# A nanobody against a DUF4878 protein, change by change

The starting design is a 112-residue nanobody that sits along a helix of its target, a DUF4878 domain-containing protein from Bacteroidales. All structures and binding outcomes here come from a model, and none is measured.

Target: MTRPTILTWLLSVCMSISVTTSCGTDTQANKEQSKPLPPLITKEQIKEIYSLYIQKDYAAYADEMLSCDDKPESYKRQIAILLEQHATEHAEEEGNVTGFEVNTIKPQANGQAAEVYLNITYANGNTEEIQLLFIHDGLRWRLR

Starting design: EVQLVESGGGLVQAGGSLRLSCVASGITLSDGISAWYRQPPGNERDWVATILGKASLQADSVKGRFTVSRDNAKNTLYLQMNSLEPEDTATYYCWDDYYRIWGQGTLVTVSS

Predicted complex (target, then binder):
Amino acid sequence: MTRPTILTWLLSVCMSISVTTSCGTDTQANKEQSKPLPPLITKEQIKEIYSLYIQKDYAAYADEMLSCDDKPESYKRQIAILLEQHATEHAEEEGNVTGFEVNTIKPQANGQAAEVYLNITYANGNTEEIQLLFIHDGLRWRLR
Amino acid sequence: EVQLVESGGGLVQAGGSLRLSCVASGITLSDGISAWYRQPPGNERDWVATILGKASLQADSVKGRFTVSRDNAKNTLYLQMNSLEPEDTATYYCWDDYYRIWGQGTLVTVSS
């Protein structure tokens, strides 16, 4: 049978939708009630999540990743190891991150997702712009 | 159409090598997380290897024998499999974490 890969994406959206408070009179799928849009992700929320990566708390960073929700703890540990290896290799080339700044937040998917651009400054003085994608899972903003 | 297509599987003798390819279409593989999984006959799908940028991690059972790589110019994920053993017999699947999609799989059979 089909793995729920596409379903996992839809389940993330459905988890956002299945919360709550439908006291509506209609049951038709085409008339899905639009939920109030969540407030767009803020710079403070973005910094809170990305600071986990900067502080080398890769286990906590992986917990913010939506893709890890339906995976065993062993998978999350593997991702944390990979994140550490990636960060270590980058630091050998550029030095540690000395600062970062949220540059641009672009709403996506009717405000249920956001493309976020960060400017990263490294110890060697180089800068880099990276892209993160956040998605609201119905309860909070998650890194995608 | 958004899809991942694996290729390069086949019958190989123990001790041999194969290189699997996973070509993405309709999406762009990125400096994100991509992976290989495998499903041995009659068993569940097991993790094989994951890549993020240039960093990679392999399952203990394949460490030192399998190497995952990605060529972003070709939009292709690779799995180089060396020193193949009969226990490596499985259908191998490509996974992209950003788009959360699987490929159709490619069968690898390792004979003794």

Numbering is sequential along each chain, with no antibody scheme. The nanobody's CDR2 residues Thr50, Leu52, Ala55 and Leu57 cover the target helix from Gln78 to His86, flanked by framework Trp47 on the target's Gln78 and CDR1 Ile33 on its Ile79. In CDR3, Asp97 hydrogen-bonds to the target's Ser67, Tyr98 rests on its Leu133, and Arg100 forms a salt bridge with its Asp70.

Each mutant is made from, and compared with, the best design so far, called the working design.

## The helix face and CDR3

The predicted verdict on Ile33Val, Thr50Trp and Trp95Leu is reduced binding. The mutant has no reliable placement on the target. Tryptophan may be too bulky where Thr50 meets the target's Leu82, but the mutant also trims Ile33 and CDR3's Trp95, which grazes the target's Lys71 and Tyr75, so the cause is unresolved.

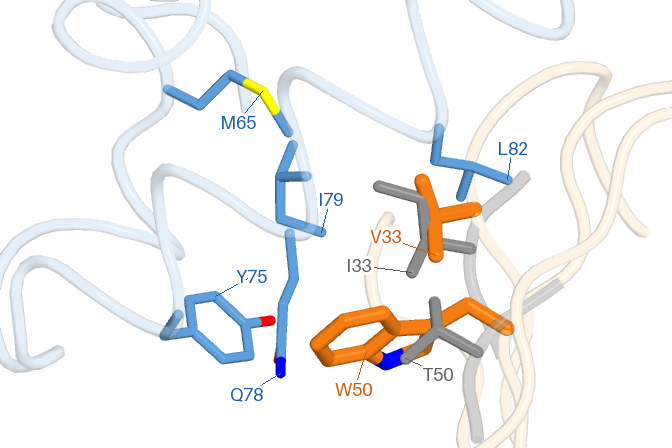
Thr50Trp and Ile33Val near the target's Ile79 and Leu82, with old side chains gray, new ones orange and target residues blue. Throughout, dashed lines are the polar contacts of just the one model drawn; the text counts only contacts that most of the models share.

The computed binding call for Tyr99Glu, Arg100Ser and Ile101Gln is a loss. The model cannot settle on a pose. Of these CDR3 residues, Tyr99 only brushes the target's Arg144 and Ile101 has no lasting contact. Serine cannot keep Arg100's salt bridge to the target's Asp70, which may contribute.

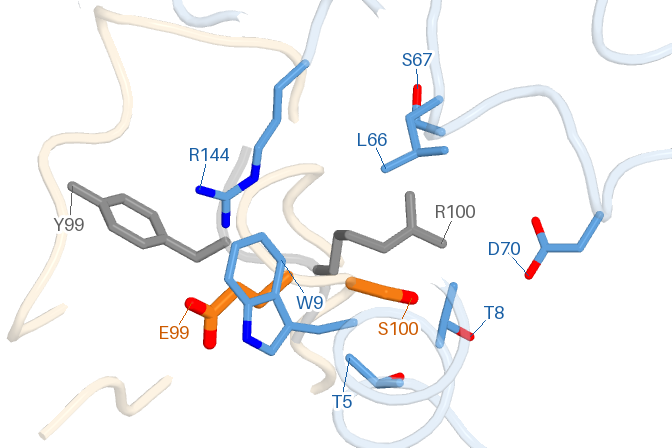
Arg100Ser and Tyr99Glu, laid onto the earlier pose, near the target's Asp70 and Arg144.

What is modeled next is Tyr98Met, and it appears to impair binding. Tyr98 lies against the target's Leu133 and makes a backbone hydrogen bond to its Arg144, whereas the methionine mutant finds no dependable pose. A flexible chain may cover that leucine less well than a ring.

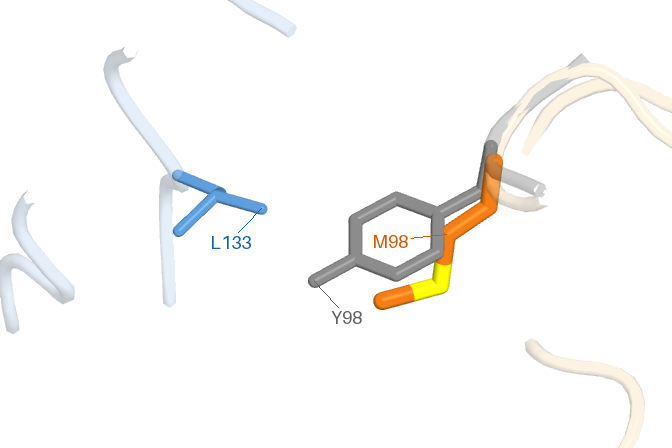
Tyr98Met, laid onto the earlier pose, beside the target's Leu133.

Introduce Tyr98Glu and Tyr99Asn and you get about the same predicted binding. The nanobody shifts, and Glu98 loses the contact with the target's Leu133 but keeps the backbone bond to its Arg144, which Asn99 skims as the tyrosine did. A ring at 98 is therefore dispensable here, and the contacts do not explain why this pair fares better than methionine.

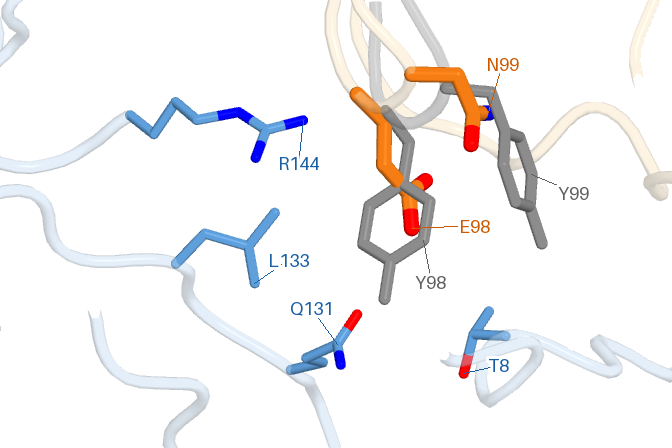
Tyr98Glu and Tyr99Asn near the target's Leu133 and Arg144.

The predicted verdict on Leu57Val, Tyr98Trp and Arg100Asn is greatly improved binding. In a shifted pose, Val57 keeps the target's Gln78 and Ile81 and adds its Leu82, while Trp47 gains its Tyr75. Trp98 lies against the target's Gln131 and makes a backbone hydrogen bond to its Trp9. Asn100 gives up the salt bridge and only grazes the target's Arg144. The shorter valine may let the helix sit closer, though this mutant cannot apportion credit. It becomes the working design.

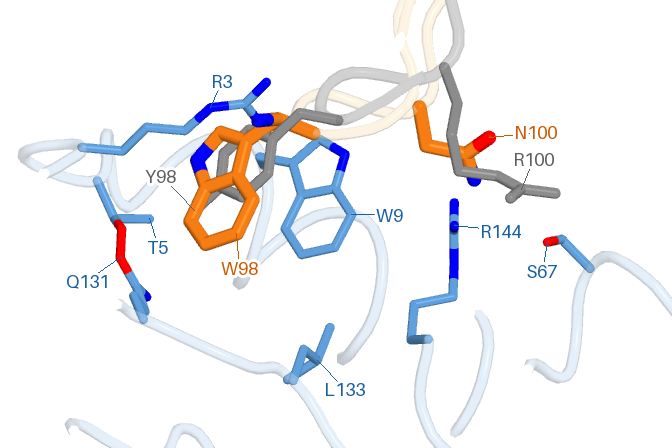
Tyr98Trp and Arg100Asn near the target's Trp9, Gln131 and Arg144.

The computed call for Asp97Trp and Asn100Pro is a large loss of binding. No clear pose emerges. Both original residues touch the target's Arg144 only lightly, so lost contacts explain little. A bulky ring and a backbone-restricting proline may distort CDR3.

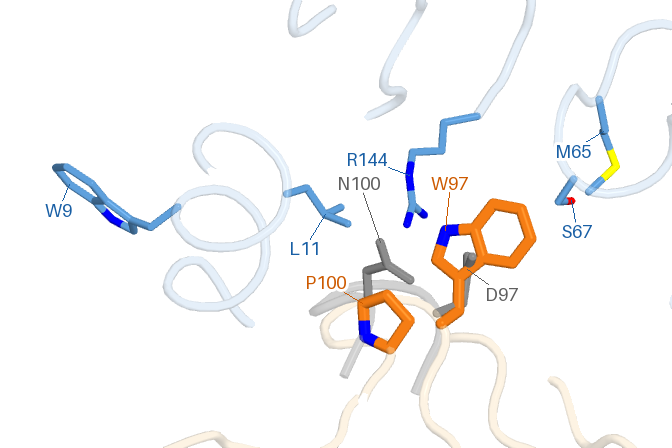
Asp97Trp and Asn100Pro near the target's Trp9 and Arg144.

## CDR2 and the surrounding loops

Modeled here are Ser30Gln, Ile51Thr and Leu52Val, which appear to impair binding severely. The mutant's placement is uncertain. Ser30 in CDR1 and Ile51 in CDR2 are marginal contacts, but Leu52 presses against the target's Leu82 and His86. Valine may be too short to span them.

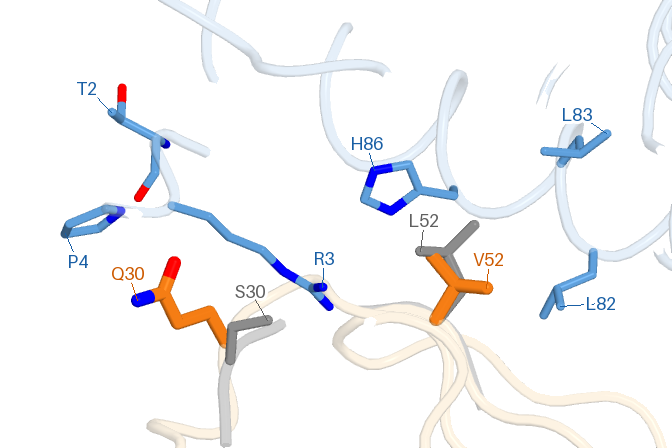
Leu52Val and Ser30Gln, laid onto the earlier pose, with the target's Arg3, Leu82 and His86.

Introduce Ile51Thr, Leu52Arg and Tyr99Asn and predicted binding declines steeply. Again there is no trustworthy pose. Arginine brings a charge to the largely nonpolar patch around the target's Leu82, and asparagine removes the ring that now rests on its Trp9. Either could be costly, as could Ile51Thr, which the previous mutant shares.

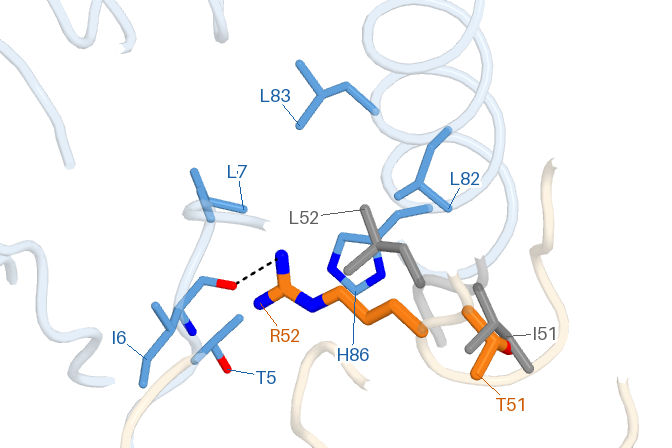
Leu52Arg and Ile51Thr near the target's Leu82, Leu83 and His86.

The predicted verdict on Gly53Asn, Ser56Trp and Tyr99Phe is much reduced binding. The pose moves, and the larger CDR2 side chains gain little: Asn53 skims the target's His86 and Glu89, and Trp56 its Leu82 and Gln85. Phe99 leaves the target's Trp9 and merely brushes its Arg144. That lost packing may matter, as may the flexibility of Gly53.

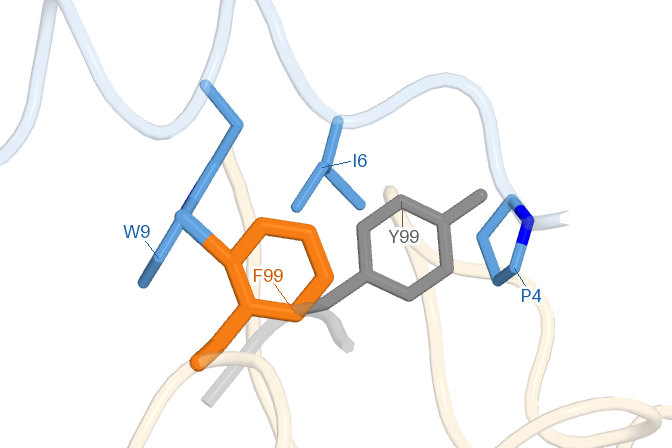
Tyr99Phe near the target's Pro4, Ile6 and Trp9.

The computed call for Gly26Phe, Lys54Tyr and Val57Ile is a large loss of binding. The model places this mutant with little certainty. Gly26 in CDR1 has no stable contact, and Lys54 only approaches the target's Glu89 and Glu93. Isoleucine could crowd Val57's place on the helix, but the other changes could equally disturb their loops.

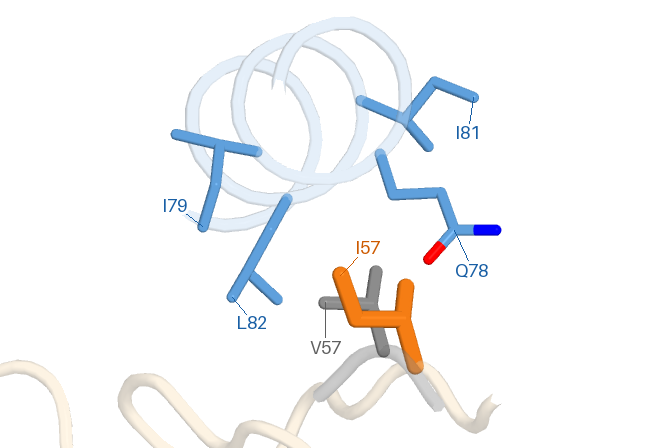
Val57Ile beside the target's Gln78, Ile81 and Leu82.

The next mutant models Gly53Ala, Lys54Arg and Tyr99Ser, and they appear to weaken binding greatly. It has no settled pose. Arginine preserves the positive charge near the target's Glu89 and Glu93, so suspicion falls more on replacing the flexible Gly53 or removing Tyr99 from the target's Trp9.

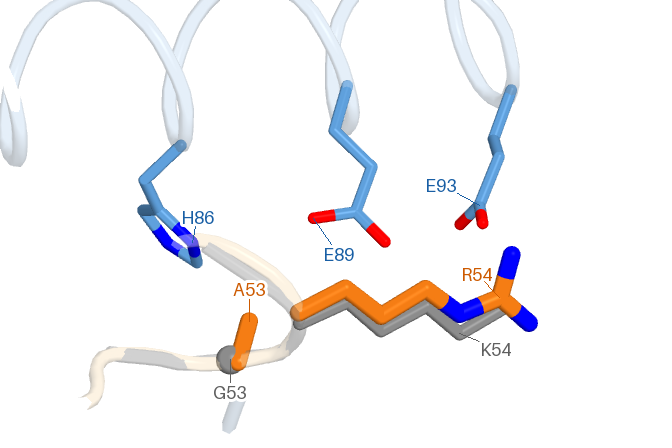
Lys54Arg and Gly53Ala, laid onto the earlier pose, near the target's His86, Glu89 and Glu93.

Introduce Ile33Glu and the result is a sharp decline in predicted binding. Ile33 has no persistent target contact in the working design. In a shifted pose, glutamate grazes the target's Met65, Ser67, Tyr75 and Ile79. The likely problem is a charge in mostly nonpolar surroundings without a partner to offset it.

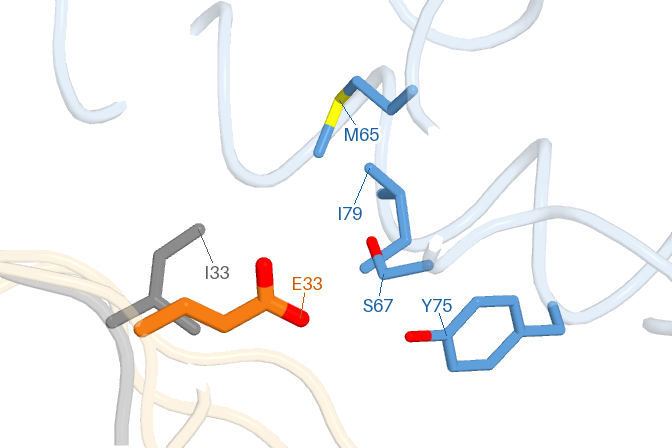
Ile33Glu among the target's Met65, Ser67, Tyr75 and Ile79.

The predicted verdict on Ser56Thr, Val57Leu and Tyr99Asn is greatly reduced binding. As the nanobody shifts, Leu57 keeps the target's Gln78 but loses its Ile81 and Leu82, and Asn99 comes away from its Trp9. Thr56 stays peripheral. Lost packing in both loops plausibly accounts for the drop.

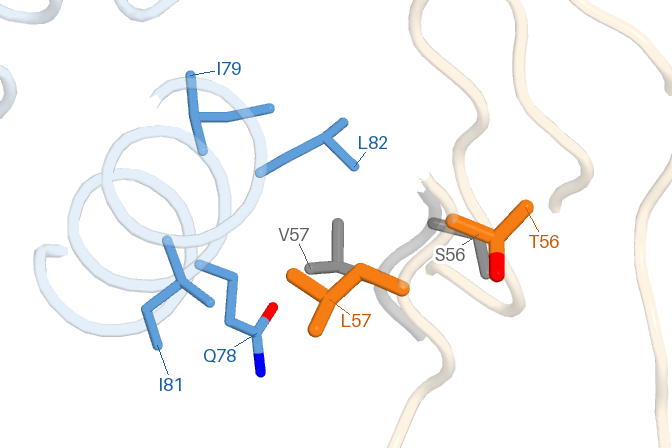
Val57Leu and Ser56Thr along the target's Gln78, Ile81 and Leu82.

## CDR3 and the target's C-terminus

The computed binding call for Asn100Arg is a gain. Asparagine only brushes the target's terminal Arg144, whereas arginine lies against it, and the added contact apparently outweighs the repulsion of like charges. This becomes the working design. Since it restores the original residue, the earlier large gain points to Val57, Trp98 or both.

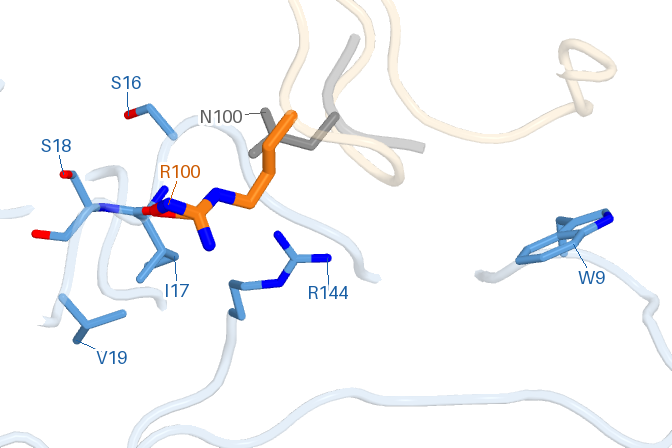
Asn100Arg near the target's Trp9 and Arg144.

Modeled next are Asp97Asn and Arg100Asp, which appear to enhance binding greatly. Asp100 keeps the packing against the target's Arg144 and replaces repulsion with a salt bridge. Asn97 also nestles against that arginine and hydrogen-bonds to its backbone. The pose shifts, bringing Leu52 onto the target's Leu83 and Trp95 onto its Ser67. Better charge and hydrogen-bond matching probably both help, although neither change is tested alone. The pair enters the working design.

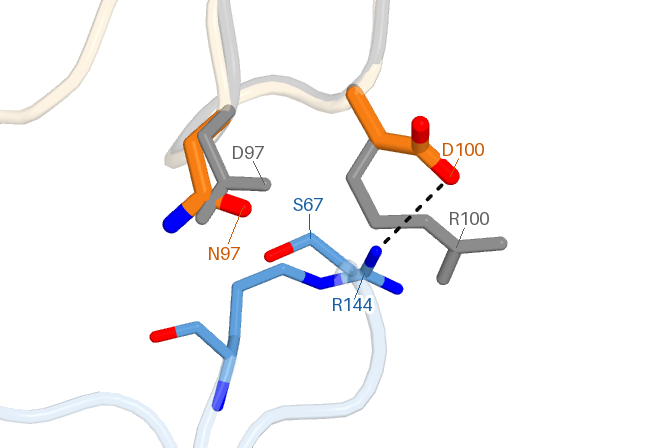
Arg100Asp and Asp97Asn near the target's Ser67 and Arg144, with the old binder laid onto the new pose.

## CDR2 at the target's His86

Introduce Leu52Ser and you get a decline in predicted binding. Leucine covers the target's Leu82, Leu83 and His86. In a shifted pose, serine retains Leu82, loses Leu83 and trades packing against His86 for a hydrogen bond. That bond seems not to repay the lost nonpolar contact.

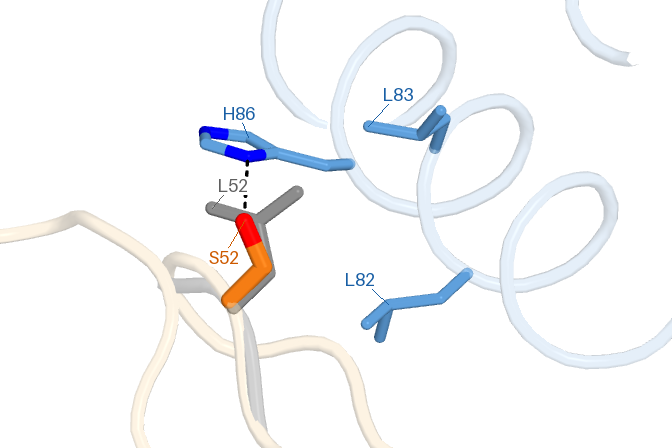
Leu52Ser beside the target's Leu82, Leu83 and His86.

## What this target wants

The best design carries Leu57Val, Asp97Asn, Tyr98Trp and Arg100Asp. It has a confidently modeled interface and is predicted to bind far better than the start.

Final design: EVQLVESGGGLVQAGGSLRLSCVASGITLSDGISAWYRQPPGNERDWVATILGKASVQADSVKGRFTVSRDNAKNTLYLQMNSLEPEDTATYYCWDNWYDIWGQGTLVTVSS

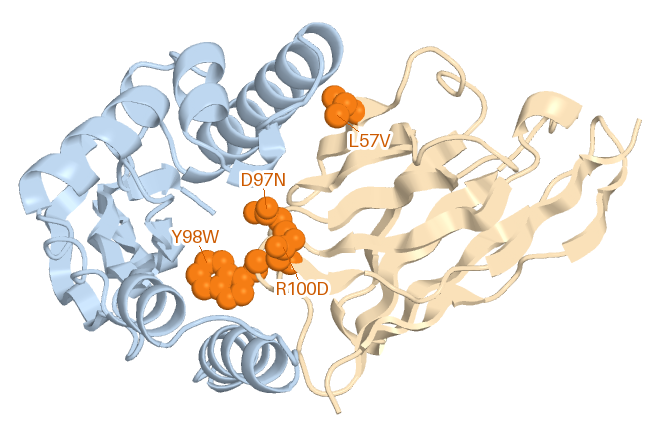
The final complex, with the target pale blue, the binder pale orange and side chains that differ from the start as orange spheres.

Along the target's Tyr75 to His86 helix, the predictions favor close, mostly nonpolar packing from the binder's Trp47, Thr50, Leu52, Ala55 and Val57. Position 52 does best with leucine's reach, and position 57 seems to suit the compact valine.

In CDR3, they favor tryptophan at 98, which finally covers the target's Ile6 and its strand from Gln131 to Leu133. The binder's Tyr99 also meets Ile6, while its Val2 rests on the target's Trp9 and its Trp95 on the target's Ser67. The target's Arg144 is best served by a neutral hydrogen-bonding side chain at 97 together with an acidic one at 100.

The predictions argue most directly against glutamate at 33, serine at 52 and, in the starting pose, methionine at 98. They also discourage added bulk at 50 or 97, proline at 100, and replacing Gly53 or, once Trp98 is present, Tyr99, although those warnings rest on mutants with several changes.